The target was a DNA-binding MarR family transcriptional regulator from Actinomycetota.

Target sequence: MKSEWESADDSPGFLLWRVTLAWQRAMRTALAPHDLTHVQFVLLMSTWWLVEHDGPPTQQAVADHAGTDPMMTSQVLRKLADRDLLVRRADPADARARRLDLTAAGRDLLTGALADVERADREYFAAAGEDVAALVRGLRKLA

Starting minibinder sequence: GLTPEEELDRFERDASAKFRAALARGESGEPILEEYFTKRPLTDDEESVFTPIYGFFKLLKKHQ

All structures here were predicted, and every binding outcome was computed from them rather than measured.

## Mutant 1: position 51

T to A at position 51 left the design a far weaker predicted binder than the starting sequence, which remained the reference, the best design so far. Binder T51, in helix 3, had only grazed target V39 and M72, yet with alanine the complex could not be modelled with confidence. Such light contacts did not explain so large a loss.

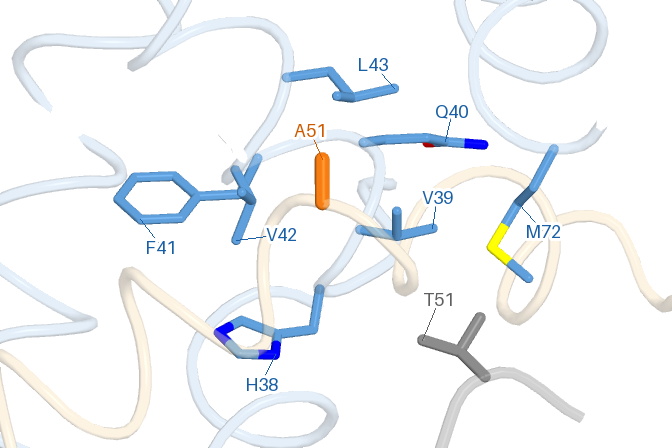
T to A at position 51, overlaid on the earlier pose near target V39 and M72, with the old side chain gray, the new one orange and target residues blue. The close-ups each come from a single predicted structure, whose polar contacts are dashed; the discussion ignores those that don't recur across predictions.

## Mutant 2: positions 37 and 56

For F to L at both positions 37 and 56, predicted affinity showed a large improvement over the reference. In binder helix 2, L37 kept the phenylalanine's packing on target M71 and M72, and traded packing on Q75 for a backbone hydrogen bond. In helix 3, L56 kept target L16 and W17 and added T20, while binder R20 and L60 gained contact with W17.

The smaller leucines may have let the helices settle more snugly against these mostly nonpolar patches, though neither edit could be credited alone. This mutant became the reference.

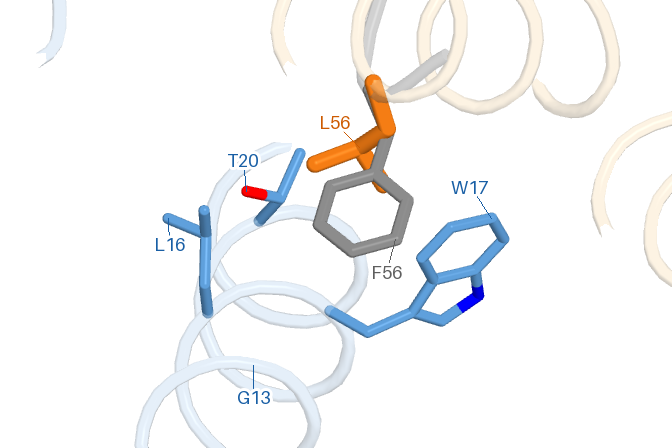
F to L at position 56, with target G13, L16, W17 and T20.

## Mutant 3: position 51

The bottom line on T to S at position 51 was essentially unaffected predicted binding. Serine packed against target V39 and M72, as threonine did in the reference, suggesting that threonine's extra methyl group contributed little. The edit was not kept.

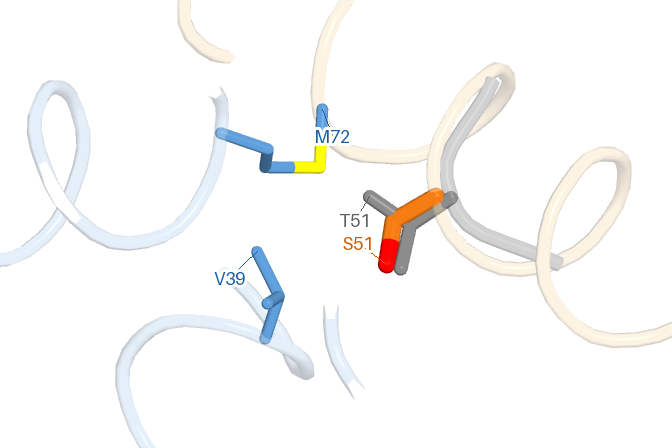
T to S at position 51, with target V39 and M72.

## Mutant 4: positions 33 and 37

Here L to E at position 33 and L to I at position 37 were examined. Predicted binding was diminished, and the reference stood. In helix 2, binder L33 had rested on target D69, whereas E33 put a negative charge beside that acidic side chain. Binder I37 kept target M72 but lost M71 and the backbone hydrogen bond to Q75. Charge repulsion, a poorer fit of the beta-branched isoleucine, or both could have been responsible.

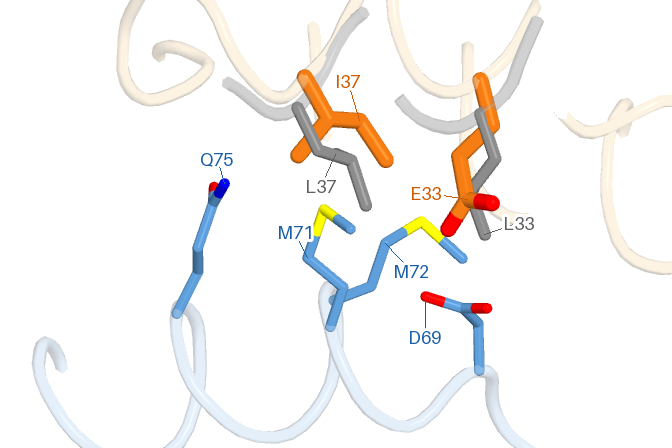
L to E at position 33 and L to I at position 37, with target D69, M71, M72 and Q75.

## Mutant 5: positions 42 and 47

Had L to W at position 42 and E to Y at position 47 been adopted, the predicted hold on the target would have been far weaker. The binder's loop residue 42 lost its backbone hydrogen bond to target K79. In helix 3, binder E47 had hydrogen-bonded to target T37 and Q40 and formed a salt bridge with K79. Tyrosine instead lay against target M72, Q75 and V76, with a hydrogen bond to Q75. Either bulky replacement might have disturbed the fit, and both were dropped.

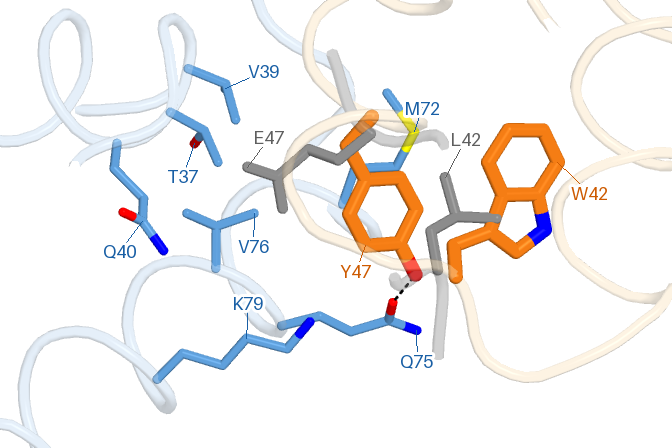
L to W at position 42 and E to Y at position 47, with target T37, Q40, M72, Q75, V76 and K79.

## Mutant 6: position 56

L to A at position 56 left an about equally good predicted binder, and was not kept. Alanine still touched target W17 and T20 but no longer reached L16. Binder L59 and L60 picked up that contact, so neighbours on the helix may have covered for the shorter side chain.

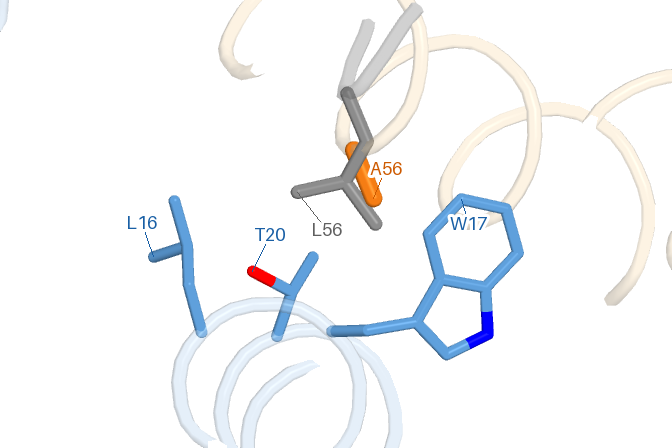
L to A at position 56, with target L16, W17 and T20.

## Mutant 7: positions 44 and 63

For D to E at position 44 with H to F at position 63, predicted affinity showed a steep decline from the reference, which was retained. Binder D44 had formed a hydrogen bond with target Q40 and a salt bridge with K79. At the other end of helix 3, binder H63 had hydrogen-bonded to the backbone of target L142. Glutamate carries its charge farther out, and phenylalanine's ring cannot make that hydrogen bond, but no reliable pose emerged to show which mattered.

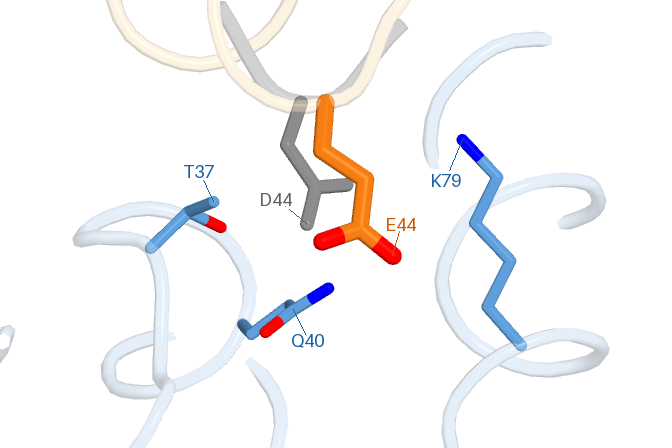
D to E at position 44, with target T37, Q40 and K79.

## Mutant 8: positions 38 and 41

The bottom line on T to V at position 38 and P to K at position 41 was much poorer predicted binding, with no dependable placement of the binder. Its T38 had packed on target M71, while P41, in the following loop, only brushed target Q75. Losing a hydroxyl and a rigid proline might have altered the turn into helix 3, but the contacts did not settle the cause. Neither edit was kept.

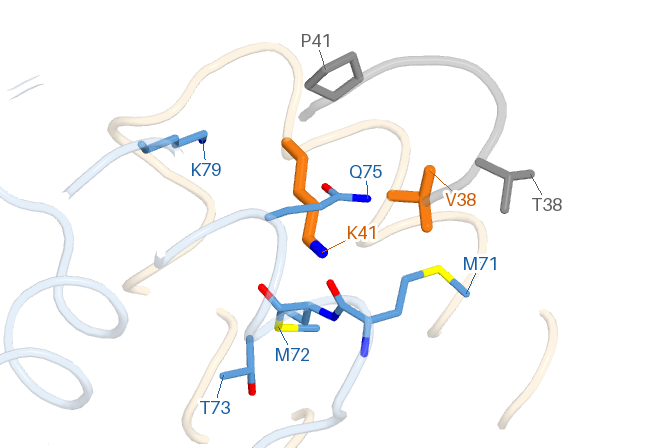
T to V at position 38 and P to K at position 41, overlaid on the earlier pose near target M71, Q75 and K79.

## Mutant 9: positions 37 and 63

Here L to Q at position 37 and H to V at position 63 were examined. Predicted binding was greatly diminished, the pose became uncertain, and the reference stood. Glutamine put a polar amide where leucine had met target M71 and M72, while valine removed the side chain that had bonded to the backbone of target L142. Either could have been costly.

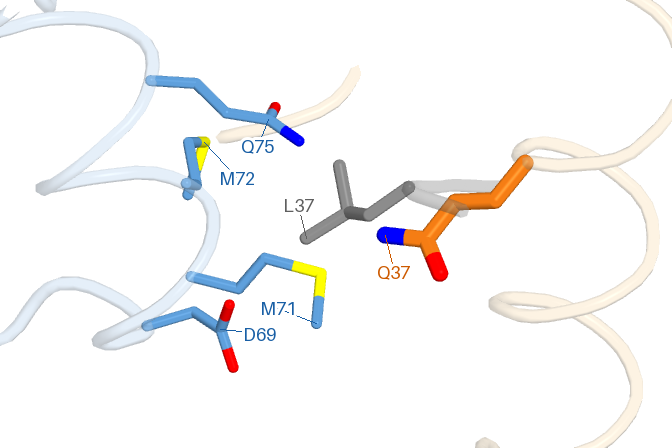
L to Q at position 37, with target D69, M71, M72 and Q75.

## Mutant 10: positions 33 and 51

With L to R at position 33 and T to A at position 51, the target was predicted to be held more tightly, and this mutant became the reference. Binder R33 formed a salt bridge with target D69, where leucine had only packed, and binder A51 kept target V39 but lost M72. In helix 1, binder E12 gained contacts with target L21 and R25, and binder S16 hydrogen-bonded to target W17.

Pairing opposite charges plausibly helped, though the arginine was not tested alone. The same alanine had been very damaging in mutant 1, so its effect apparently depended on the surrounding sequence.

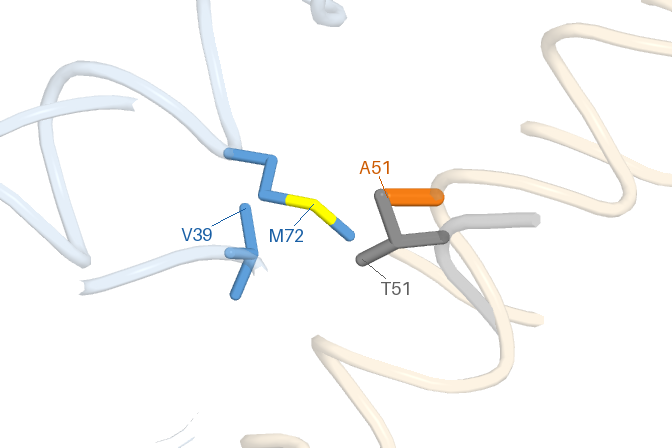
T to A at position 51, with target V39 and M72.

## Mutant 11: position 57

F to M at position 57 left a far weaker predicted binder with no trustworthy pose, and was discarded. Binder F57, in helix 3, had made only glancing contact with target W17, too little to explain the loss. Its ring may instead have supported the binder's own fold.

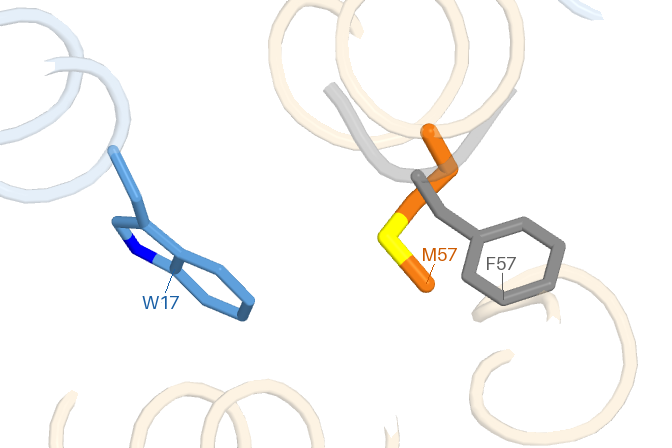
F to M at position 57, with target W17.

## Mutant 12: position 12

For E to H at position 12, predicted affinity showed no real departure from the reference, which stayed in place. Histidine kept the packing on target L21 but lost the salt bridge to R25. A new salt bridge from binder E5, also in helix 1, to target R28 may have compensated.

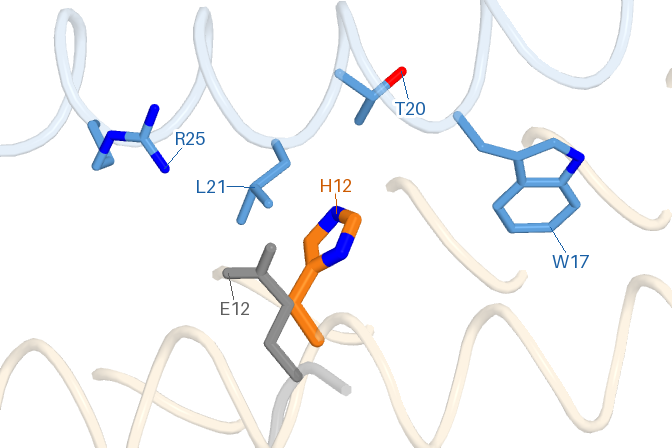
E to H at position 12, with target W17, T20, L21 and R25.

## Mutant 13: positions 8 and 47

The bottom line on L to R at position 8 and E to D at position 47 was much poorer predicted binding, and both were dropped. Binder L8 had skimmed target R28, so arginine might have brought like charges together. Binder E47 had reached target V76 and K79, which the shorter aspartate might have missed. Without a confidently modelled complex, both ideas remained conjecture.

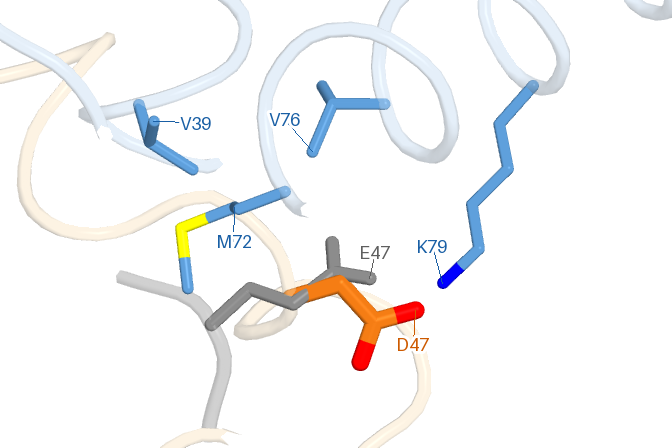
E to D at position 47, overlaid on the earlier pose near target V39, M72, V76 and K79.

## Mutant 14: position 52

Here P to T at position 52 was examined. Predicted binding was enhanced, and the mutant became the reference. Proline had simply packed on target Q24, whereas threonine hydrogen-bonded to it and packed on target L21. Binder S48 and I53 gained contacts with target V39 and W17, respectively, and binder K58 bonded to the backbone of target G67.

Threonine's hydroxyl and methyl groups appeared to suit this mixed polar and nonpolar patch. Replacing proline also restored a backbone NH, which may have eased strain in helix 3.

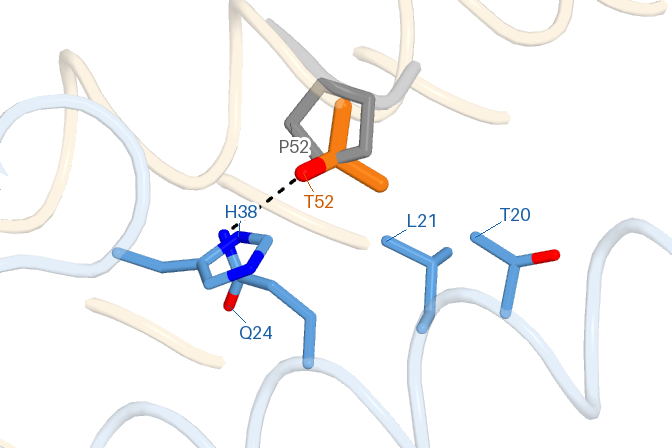
P to T at position 52, with target T20, L21, Q24 and H38.

## Mutant 15: position 52

Had T to H at position 52 been adopted, the predicted hold on the target would have been about equally tight. Histidine packed on target Q24 without threonine's hydrogen bond or its contact with target L21. This suggested that the preceding gain owed more to removing proline than to those particular contacts. The reference kept T52.

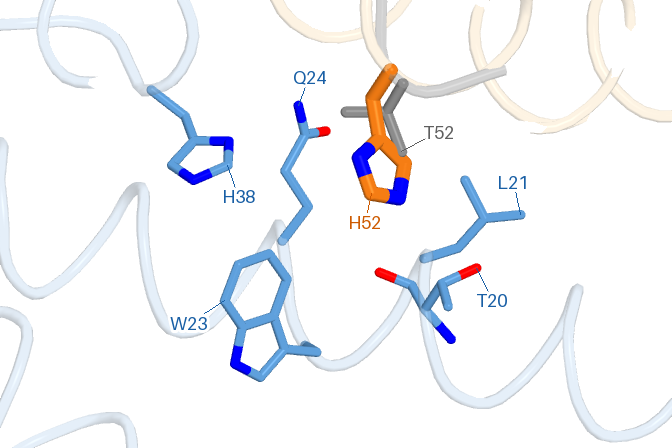
T to H at position 52, with target L21, W23, Q24 and H38.

## Mutant 16: positions 47 and 62

E to I at position 47 and K to L at position 62 left an about equally good predicted binder, and were not carried forward. Binder I47 gave up the salt bridge to target K79 and only brushed M72, Q75 and V76. Binder residue 62 went from a faint contact with target A143 to no consistent one. The salt bridge seemed dispensable here, perhaps because binder D44 still engaged target K79.

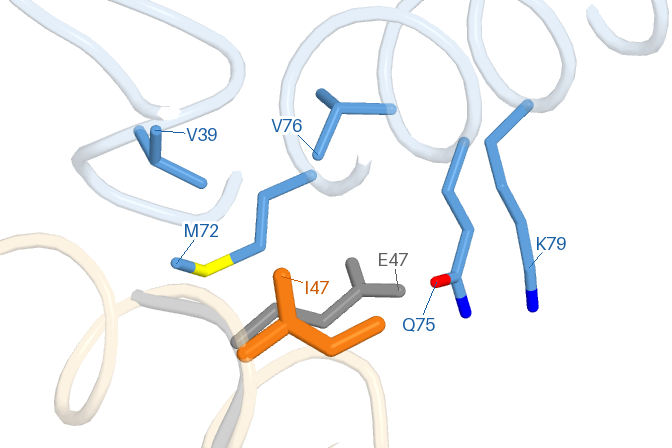
E to I at position 47, with target M72, Q75, V76 and K79.

## Mutant 17: position 47

For E to F at position 47, predicted affinity stayed about level with the reference, and the edit was not kept. Packing on target M72, Q75 and V76 apparently offset the lost salt bridge to K79. An aromatic ring was thus tolerated here, which cast suspicion on binder W42 in mutant 5, although the ring and the surrounding sequence differed.

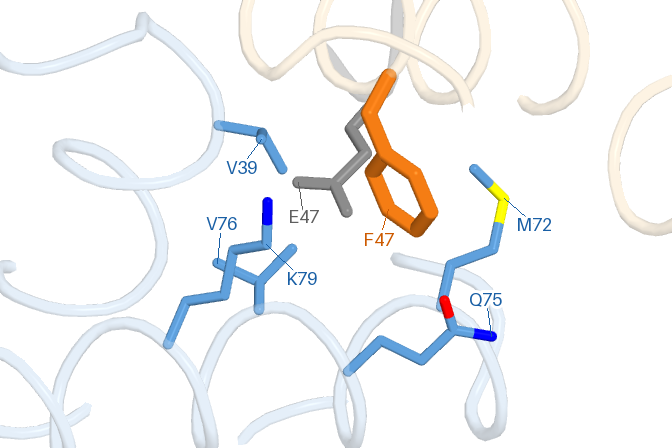
E to F at position 47, with target M72, Q75, V76 and K79.

## Mutant 18: positions 37 and 57

The bottom line on L to D at position 37 and F to I at position 57 was much poorer predicted binding, so the reference stood. Binder L37 had packed on target D69 and M71, but aspartate made no lasting contact, plausibly because a short, negative side chain suited neither neighbour. Binder I57 did pack on target W17. However, replacing F57 alone had been costly in mutant 11, so aspartate could not be assigned all the blame.

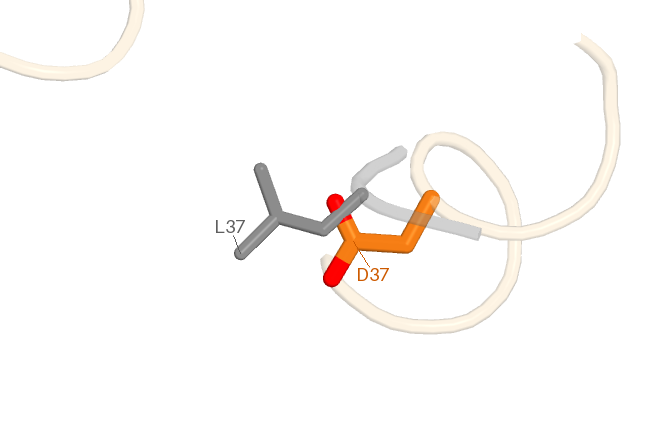
L to D at position 37, with the earlier binder overlaid on the new pose and no target residue near enough to draw.

## Mutant 19: positions 33 and 49

Here R to I at position 33 and V to L at position 49 were examined. Predicted binding was essentially unaffected, and neither was kept. Binder I33 lost the salt bridge and scarcely reached target D69, while residue 49 stayed marginal, shifting from target Q24 and R28 to L21 and Q24. New packing by binder L37, T38 and E47 on the target's M71 and M72 patch may have made up the difference.

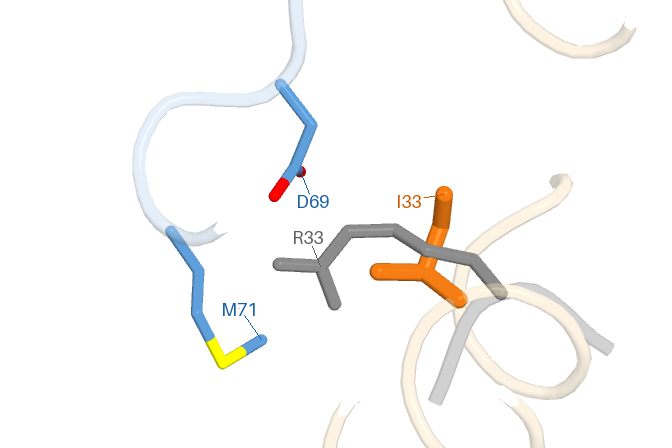
R to I at position 33, with target D69 and M71.

## What the predictions favored

The best design was mutant 14, whose confidently modelled interface had far better predicted binding than the start. It carried L to R at position 33, F to L at positions 37 and 56, T to A at position 51 and P to T at position 52.

Final sequence: GLTPEEELDRFERDASAKFRAALARGESGEPIREEYLTKRPLTDDEESVFATIYGLFKLLKKHQ

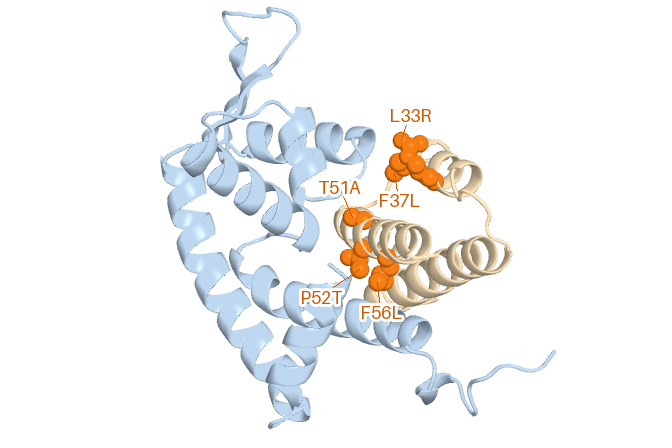
The whole final complex, with the target pale blue, the binder pale orange and side chains that differ from the start as orange spheres.

The predictions favored broad, largely nonpolar coverage of target W17 and its neighbours, supplied by binder S16, F19, R20, I53, L56 and L60, although alanine sufficed at position 56. At the patch around target M71 and M72, they favored hydrophobic side chains, with binder L37 and F50 in contact. Between these patches, binder S48 and A51 met target V39, and position 52 did better with threonine or histidine than with proline.

Polar contacts surrounded this packing. Binder E5 and E12 paired with target R28 and R25, binder R33 with target D69, and binder D44 and E47 with target K79, while binder H63 bonded to the target backbone. The charges at positions 12, 33 and 47 could each be replaced with little predicted cost in some mutants.

The predictions argued against methionine in place of binder F57, and against assuming that A51 would suit any background. On the less direct evidence of paired edits, they also disfavored an acid at position 33, polar or charged side chains at position 37, and changes to binder D44, H63 or the turn into helix 3.